Designing a nanobody against a Mesorhizobium XRE family regulator

Let's begin with an aspartate. It sits on a helix of our target, an XRE family transcriptional regulator from an unclassified Mesorhizobium, and a loop of our nanobody gathers around it. All the structures and effects we discuss are predictions, with no binding measurements behind them.

Here is the target: MQSTDIIDTVNAVLRSTRTRQRELAEFCRVTQGHVSKVLSRKVPPSAGLEADLADWLVKADSTATASGSELEEAMSRLRNAPEEHRMHILHILNNLSALV

Here is the starting binder, numbered sequentially like the target: QVQLQESGGGLVQAGGSLRLSCAASGRSISGYTVGWFRQAPGKEREFVATVLENLGVTVYADFVKGRFTLSRDNAKNMVYLQMNSLKPEDTAVYYCGAVGRFGGGFYANKADYWGQGTQVTVSS

Computed backbone of the complex, before any changes:
């Protein structure tokens, strides 16, 4: 397990996902030029930009388990549902599982 | 509902250490991304650290520079932040936040659930 700073991590994830810096800039609502300077360490990220980069990484982490994990994602959300709805949720899940 | 409660803050001299704890209750945090954030007076809340379990990396804000270590104990429903080599600019209220995969928040600094915060004060 690697402990890395956020700039190094963002650069690595952009490369592995082949994501353009323009797309990251749009997510963070800054110019591509500003993102480029931050990712090359010419300027430090503001607190706001750093928070957006962290959110982008969280989203990228979630999609790293795309296929089977979409079902697990849905189950996790249902597991976190309010307890007063538990019986309804279980009933719905049982009905859905009967389709397979 | 997840309820988060931070503890472990206090007054410490520069160069010192503190260990912050984030206790979760109500539900397990195993399905959430949990992170640490901080906010100094007059400033916006900023990212400190989180773990990205699928990518297999613990991520720290640029200012941390190896001084902090995040760890997680899912069995105890706890997240920790070990802070070493503290500086006066680390003075802030520290929050833990949790984001579900389909939760309402899209930003780590605007997580679905926040704790009430714990004050860290670093004197020179």
């Amino acid at each position: 397990m690697q402990s890395t700073d956020i700039i190094d991590t963002v650069n690595a994830v952009l490369r592995s996902t082949r994501t353009r810096q323009r797309e990251l800039a749009e997510f963070c609502r800054v110019t591509q030029g500003h993102v480029s300077k931050v990712l090359s360490r010419k300027v430090p990220p503001s607190a706001g930009l750093e928070a957006d980069l962290a959110d982008w990484l969280v989203k990228a982490d979630s999609t790293a388990t795309a296929s089977g994990s979409e079902l697990e994602e849905a189950m996790s959300r249902l597991r976190n549902a309010p307890e007063e709805h538990r019986m309804h949720i279980l009933h719905i899940l049982n009905n859905l599982s009967a389709l397979v | 509902q997840v309820q988060l409660q931070e503890s472990g803050g206090g007054l410490v001299q520069a160069g010192g250490s503190l260990r912050l704890s984030c206790a979760a209750s109500g539900r397990s945090i195993s399905g959430y991304t949990v992170g640490w954030f901080r906010q100094a007076p007059g400033k916006e809340r900023e990212f400190v650290a989180t773990v990205l379990e699928n990518l297999g990396v613990t991520v720290y804000a640029d200012f941390v520079k190896g001084r902090f270590t995040l760890s997680r104990d899912n069995a105890k429903n706890m997240v920790y932040l070990q802070m070493n080599s503290l500086k006066p600019e680390d003075t802030a209220v520290y929050y833990c936040g949790a984001v579900g995969r389909f939760g309402g928040g899209f930003y780590a600094n605007k997580a679905d659930y926040w704790g009430q915060g714990t004050q860290v004060t670093v004197s020179s």

That aspartate is target D61. In the binder's CDR2, L52, N54 and L55 rest against it, and the backbones of N54 and L55 hydrogen-bond to it. Binder T58 and Y60 pair with the target's N-terminal strand, while Y107 in CDR3 meets target D55. We compare each mutant with the baseline, meaning the best design so far.

We start in CDR3 with R101K, and the model says it leaves the interface about as strong as before. The arginine only grazes target S62 and T65, and the lysine only S62, so there seems little to lose. We keep arginine.

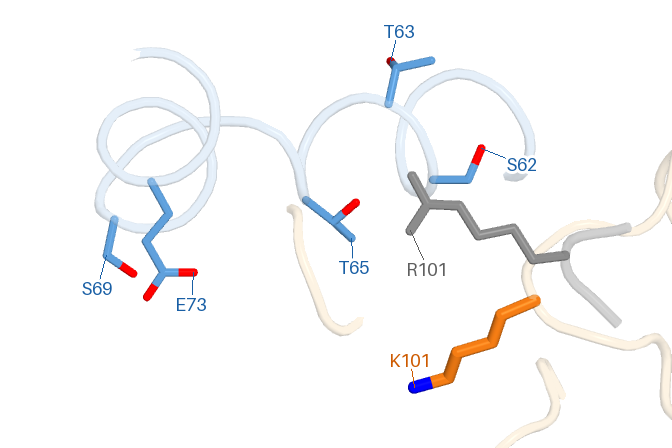
R101K near target S62, T63 and T65, with the old side chain in gray, the new one in orange and target residues in blue. Dashes in these pictures mark polar contacts in a single prediction; the text follows the consensus of the predictions, so the two can differ.

For A108L, also in CDR3, predicted binding is higher. The alanine has no lasting contact, whereas leucine lies against target V58 and hydrogen-bonds through its backbone to target D55. Nearby, a backbone bond to that aspartate passes from binder Y107 to N109, and binder F106 gains contact with target K59. The larger hydrophobic side chain plausibly helps seat the loop. A108L joins the baseline.

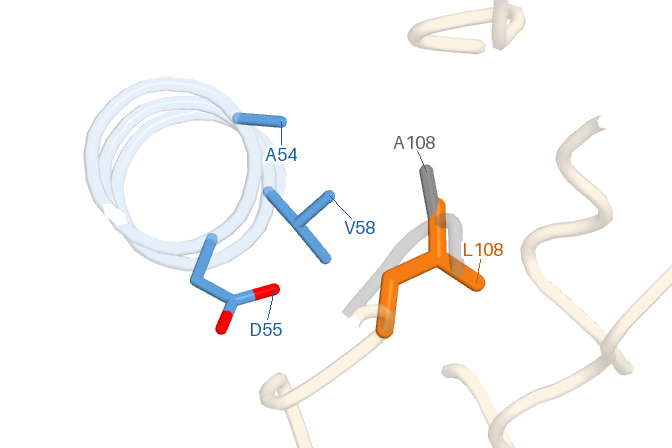
A108L with target A54, D55 and V58.

Now we assess L52E, and the binder is predicted to fall far short of the baseline. Leucine nestles against target L57, V58 and D61, but with glutamate no reliable bound arrangement emerges. A negative charge probably sits badly between hydrophobic residues and an aspartate.

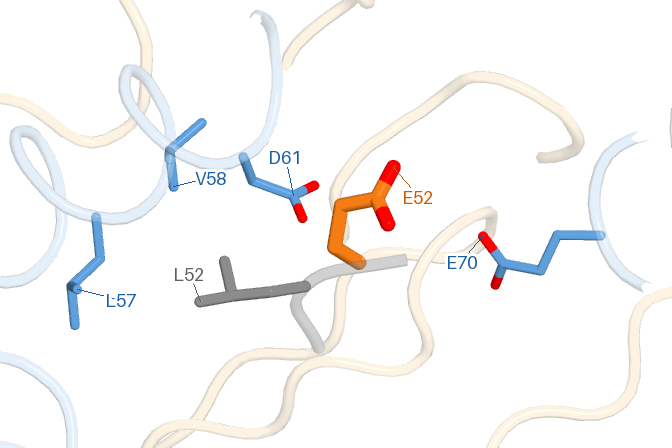
L52E laid onto the earlier pose, with target L57, V58 and D61.

With G56D/L108Y introduced, predicted affinity falls sharply. In CDR2, position 56 keeps its backbone bond to target Q2. The tyrosine, however, loses the leucine's hold on target D55 and V58, and binder N109 lets go of target A51 and D55. That points toward CDR3, though we cannot separate the substitutions.

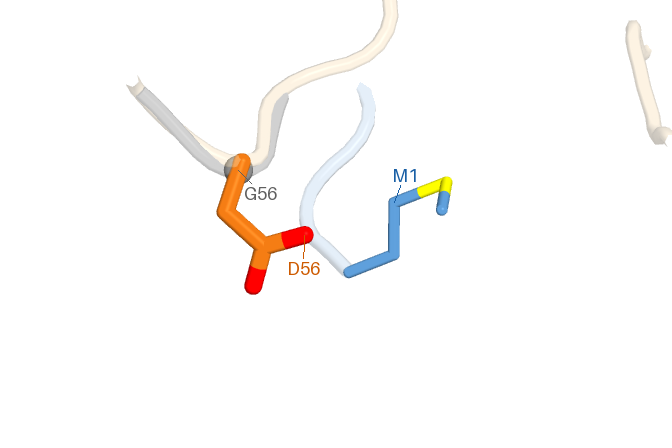
G56D near target M1, with the old binder laid onto the new pose.

The model says S30T/L55P greatly weakens the interface, and it cannot place this mutant with confidence. Binder S30, in CDR1, has no stable contact to lose, while L55 touches target D61 and A64. Proline lacks an amide hydrogen and restricts the backbone, so it may disrupt the bond to D61, but it is not tested alone.

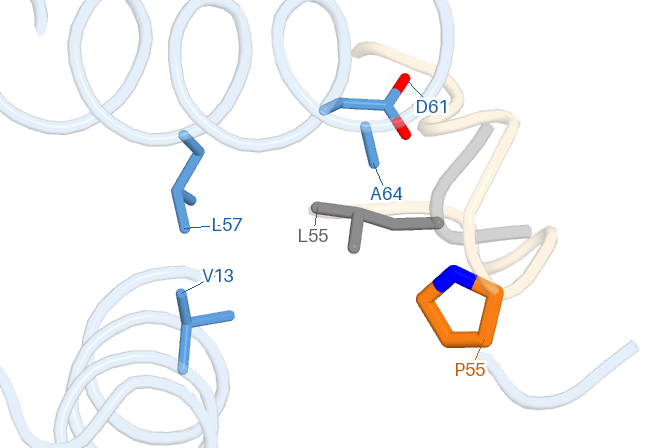
L55P with target V13, L57, D61 and A64.

For S28P/Y107R, computed binding is higher. Position 28, in CDR1, makes no regular contact before or after. Where tyrosine simply leans on target D55, arginine adds a salt bridge to it and reaches target F27. A long, positive side chain suits this acidic and aromatic patch, although the proline could contribute by stiffening its own loop. Both substitutions enter the baseline.

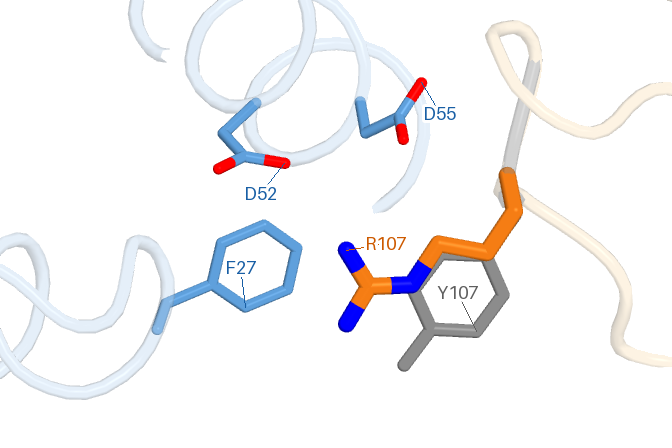
Y107R with target F27, D52 and D55.

We assess L52K next, and the modelled binder badly underperforms the baseline. The leucine's packing against target L57, V58 and D61 gives way to an uncertain pose. Since either charge is costly here, even one complementary to the aspartate, this spot appears to need a nonpolar side chain.

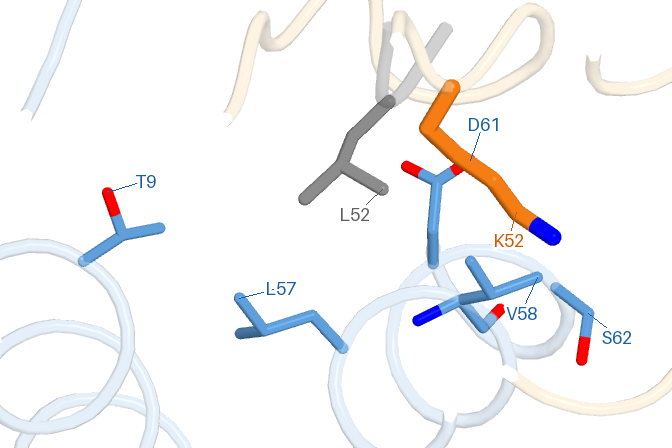
L52K laid onto the earlier pose, with target L57, V58 and D61.

With L52I in place, expected affinity drops steeply. Isoleucine still touches target L57 and D61 but misses V58, and binder Y60 loses its backbone bonds to target T4 and I6. So hydrophobicity alone seems insufficient: branching next to the backbone may shift the fit enough to disturb the strand pairing.

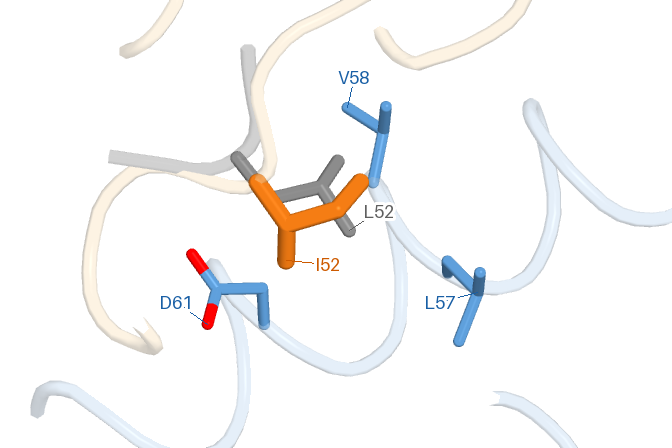
L52I with target L57, V58 and D61, the old binder laid onto the new pose.

According to the model, L55V weakens the interface severely. Valine keeps the backbone bond to target D61 but gives up the leucine's packing against target D61 and A64. It is probably too short to reach.

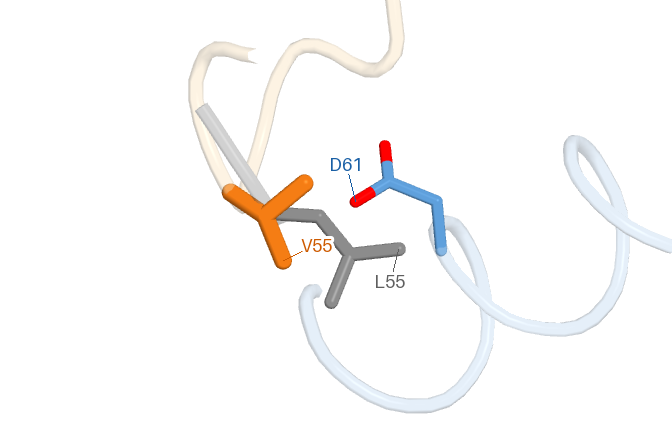
L55V beside target D61, with the old binder laid onto the new pose.

For G56I/V57N, in CDR2, predicted binding is lower. The original residues only brush the target's N-terminal region; isoleucine makes no lasting contact, and asparagine skims target T4 and T9. Next door, binder T58 loses its backbone bond to target T4, and binder N54 stops packing against target D61. Either substitution might be distorting the loop.

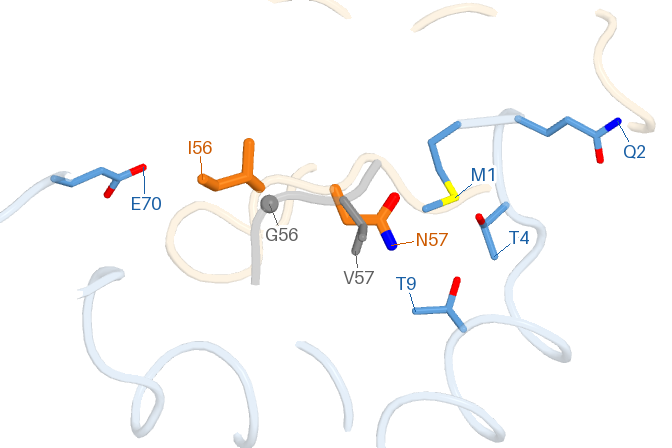
G56I/V57N with target M1, Q2, T4 and T9.

When we assess L55F/F106R, the prediction puts it far below the baseline. Phenylalanine at 55 keeps the leucine's contacts and adds target V13 and A60. In CDR3, though, arginine gives up the old ring's packing against target F27, V58 and K59, and elsewhere binder D62 loses its salt bridge to target R41. Losing that ring is a plausible cause, but crowding at 55 remains possible.

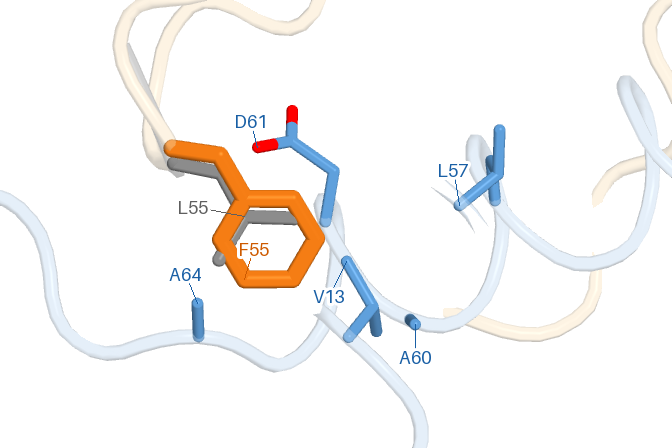
L55F with target V13, A60, D61 and A64.

With R107K introduced, predicted affinity holds steady. Lysine only just reaches target D55, losing the arginine's salt bridge there and its contact with target F27. This cautions us against crediting the earlier gain to that salt bridge; positive charge nearby may be enough. The baseline keeps arginine.

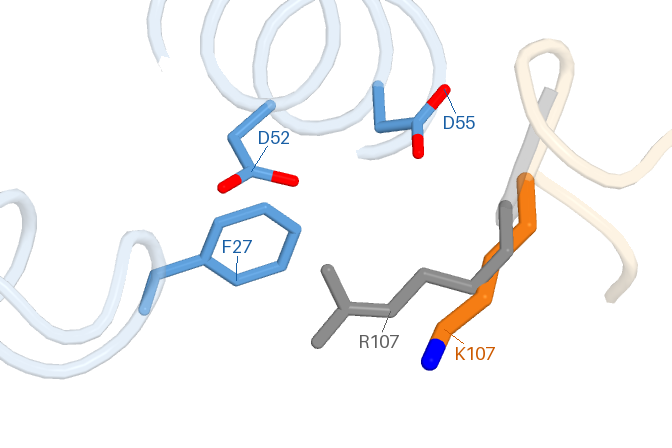
R107K with target F27, D52 and D55.

The model says V59I weakens the interface. This CDR2 valine fits among target I6, T9 and L57. Isoleucine adds target A54, but binder N54 loses contact with target T65. Perhaps the space is already full, so that extra bulk nudges the loop aside.

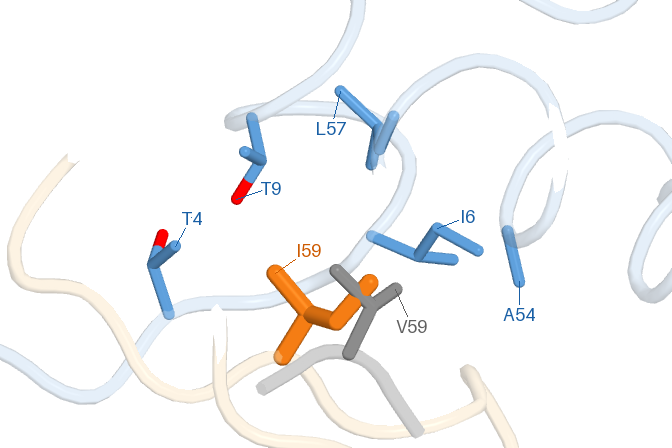
V59I among target I6, T9, A54 and L57.

For L55I/N109I, computed binding is about level. Isoleucine at 55 loses target A64 but, unlike valine, still packs against target D61, which may be why it is tolerated. In CDR3, isoleucine at 109 stays against target A51 and drops the asparagine's hydrogen bonds to target D55. The effects could offset each other, and neither substitution is kept.

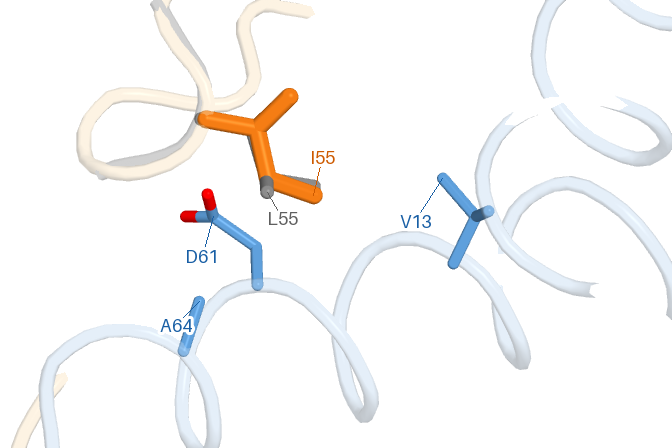
L55I with target V13, D61 and A64, the old binder laid onto the new pose.

We assess N109S, and the binder is predicted to outperform the baseline. Serine preserves the backbone and side-chain hydrogen bonds to target D55 while leaving target A51. Binder E44, in the framework, gains a bond to the backbone of target G48, but that also appears in mutants that bring no benefit. A smaller polar group may simply fit more easily, though the contacts don't settle it. We carry N109S forward.

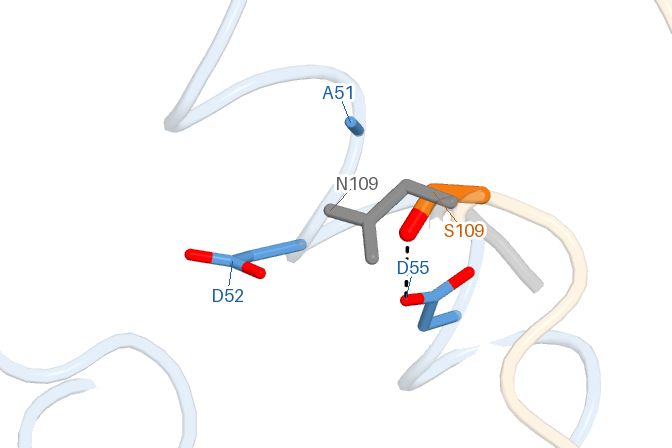
N109S with target A51, D52 and D55.

With E53Y/G56Q introduced in CDR2, expected affinity hardly moves. Before and after, position 53 bonds to target D61 and position 56 to target Q2. Both use the binder's backbone, which probably explains why such different side chains are accepted. The baseline stands.

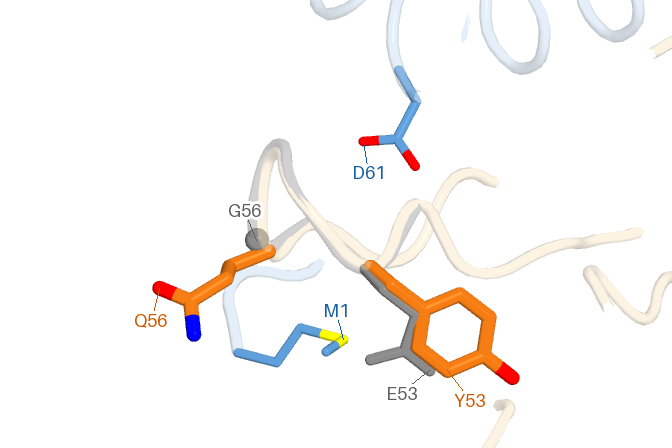
E53Y/G56Q with target M1 and D61.

The model says V59M greatly weakens the interface. Like isoleucine, methionine keeps the valine's partners and adds target A54. Meanwhile binder Y60 comes off target S3, and binder F106 off target F27 and V58. Both larger residues do worse here, which again suggests a tight space.

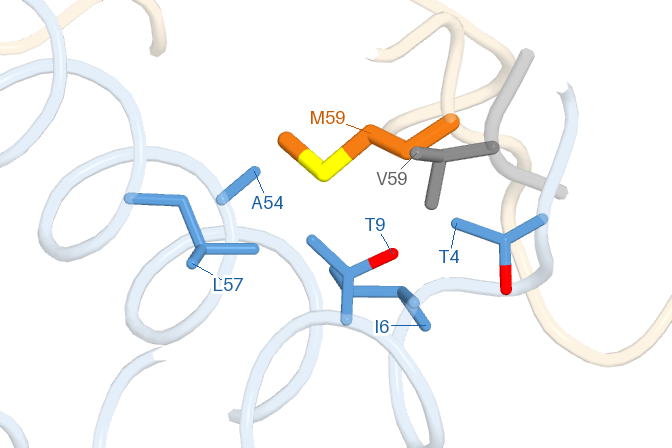
V59M among target I6, T9, A54 and L57.

For R101K, tried again on the current baseline, predicted binding is steady. Neither side chain holds a contact with the target, and arginine stays.

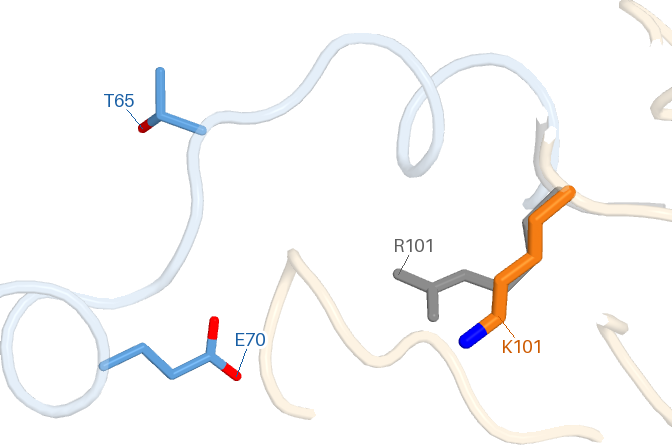
R101K with target T65 and E70.

We assess E53S, and the modelled binder performs much like the baseline. The backbone bond to target D61 survives, consistent with the side chain mattering little. Binder R107 loses a salt bridge to target D52 at no evident cost. We keep glutamate.

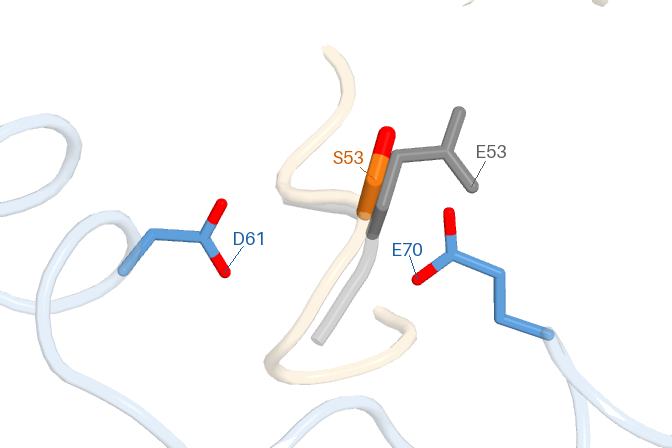
E53S with target D61 and E70, the old binder laid onto the new pose.

Our best design, then, carries S28P/Y107R/A108L/N109S. It is predicted to bind far better than the starting nanobody, with a confidently modelled interface.

Here is its sequence: QVQLQESGGGLVQAGGSLRLSCAASGRPISGYTVGWFRQAPGKEREFVATVLENLGVTVYADFVKGRFTLSRDNAKNMVYLQMNSLKPEDTAVYYCGAVGRFGGGFRLSKADYWGQGTQVTVSS

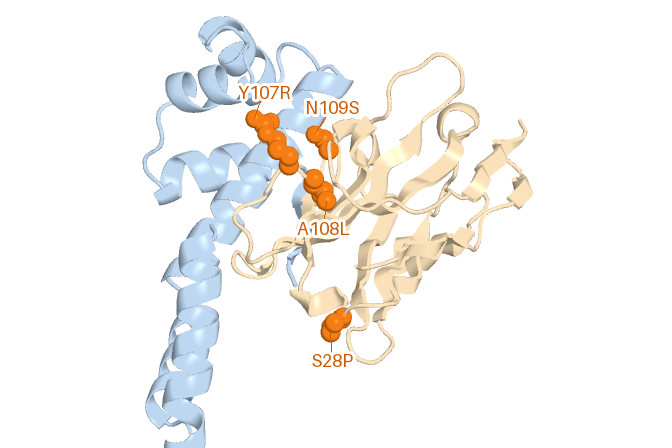
The whole final complex, with the target in pale blue, the binder in pale orange and the side chains from S28P/Y107R/A108L/N109S as orange spheres.

So what does this target want? The predictions favor a closely fitted CDR2, with the binder's backbone at 53 to 55 bonded to target D61, and binder T58 and Y60 paired with the target's N-terminal strand. They favor leucine at binder position 52, against target L57 and V58, and compact valine at binder position 59. At binder position 55 they favor leucine, with isoleucine tolerated in the one combination tried.

In CDR3, the predictions favor surrounding target D55 and V58 with a positive side chain at binder position 107, leucine at 108 and a small hydrogen-bonding serine at 109, while retaining the aromatic ring at 106. The evidence for 106, and for arginine over tyrosine at 107, comes from paired substitutions. Binder positions 53 and 101 accept the changes tried. What the predictions tell us to avoid in the binder is charge or branching near the backbone at 52, valine and probably proline at 55, and extra bulk at 59, even when it adds a contact.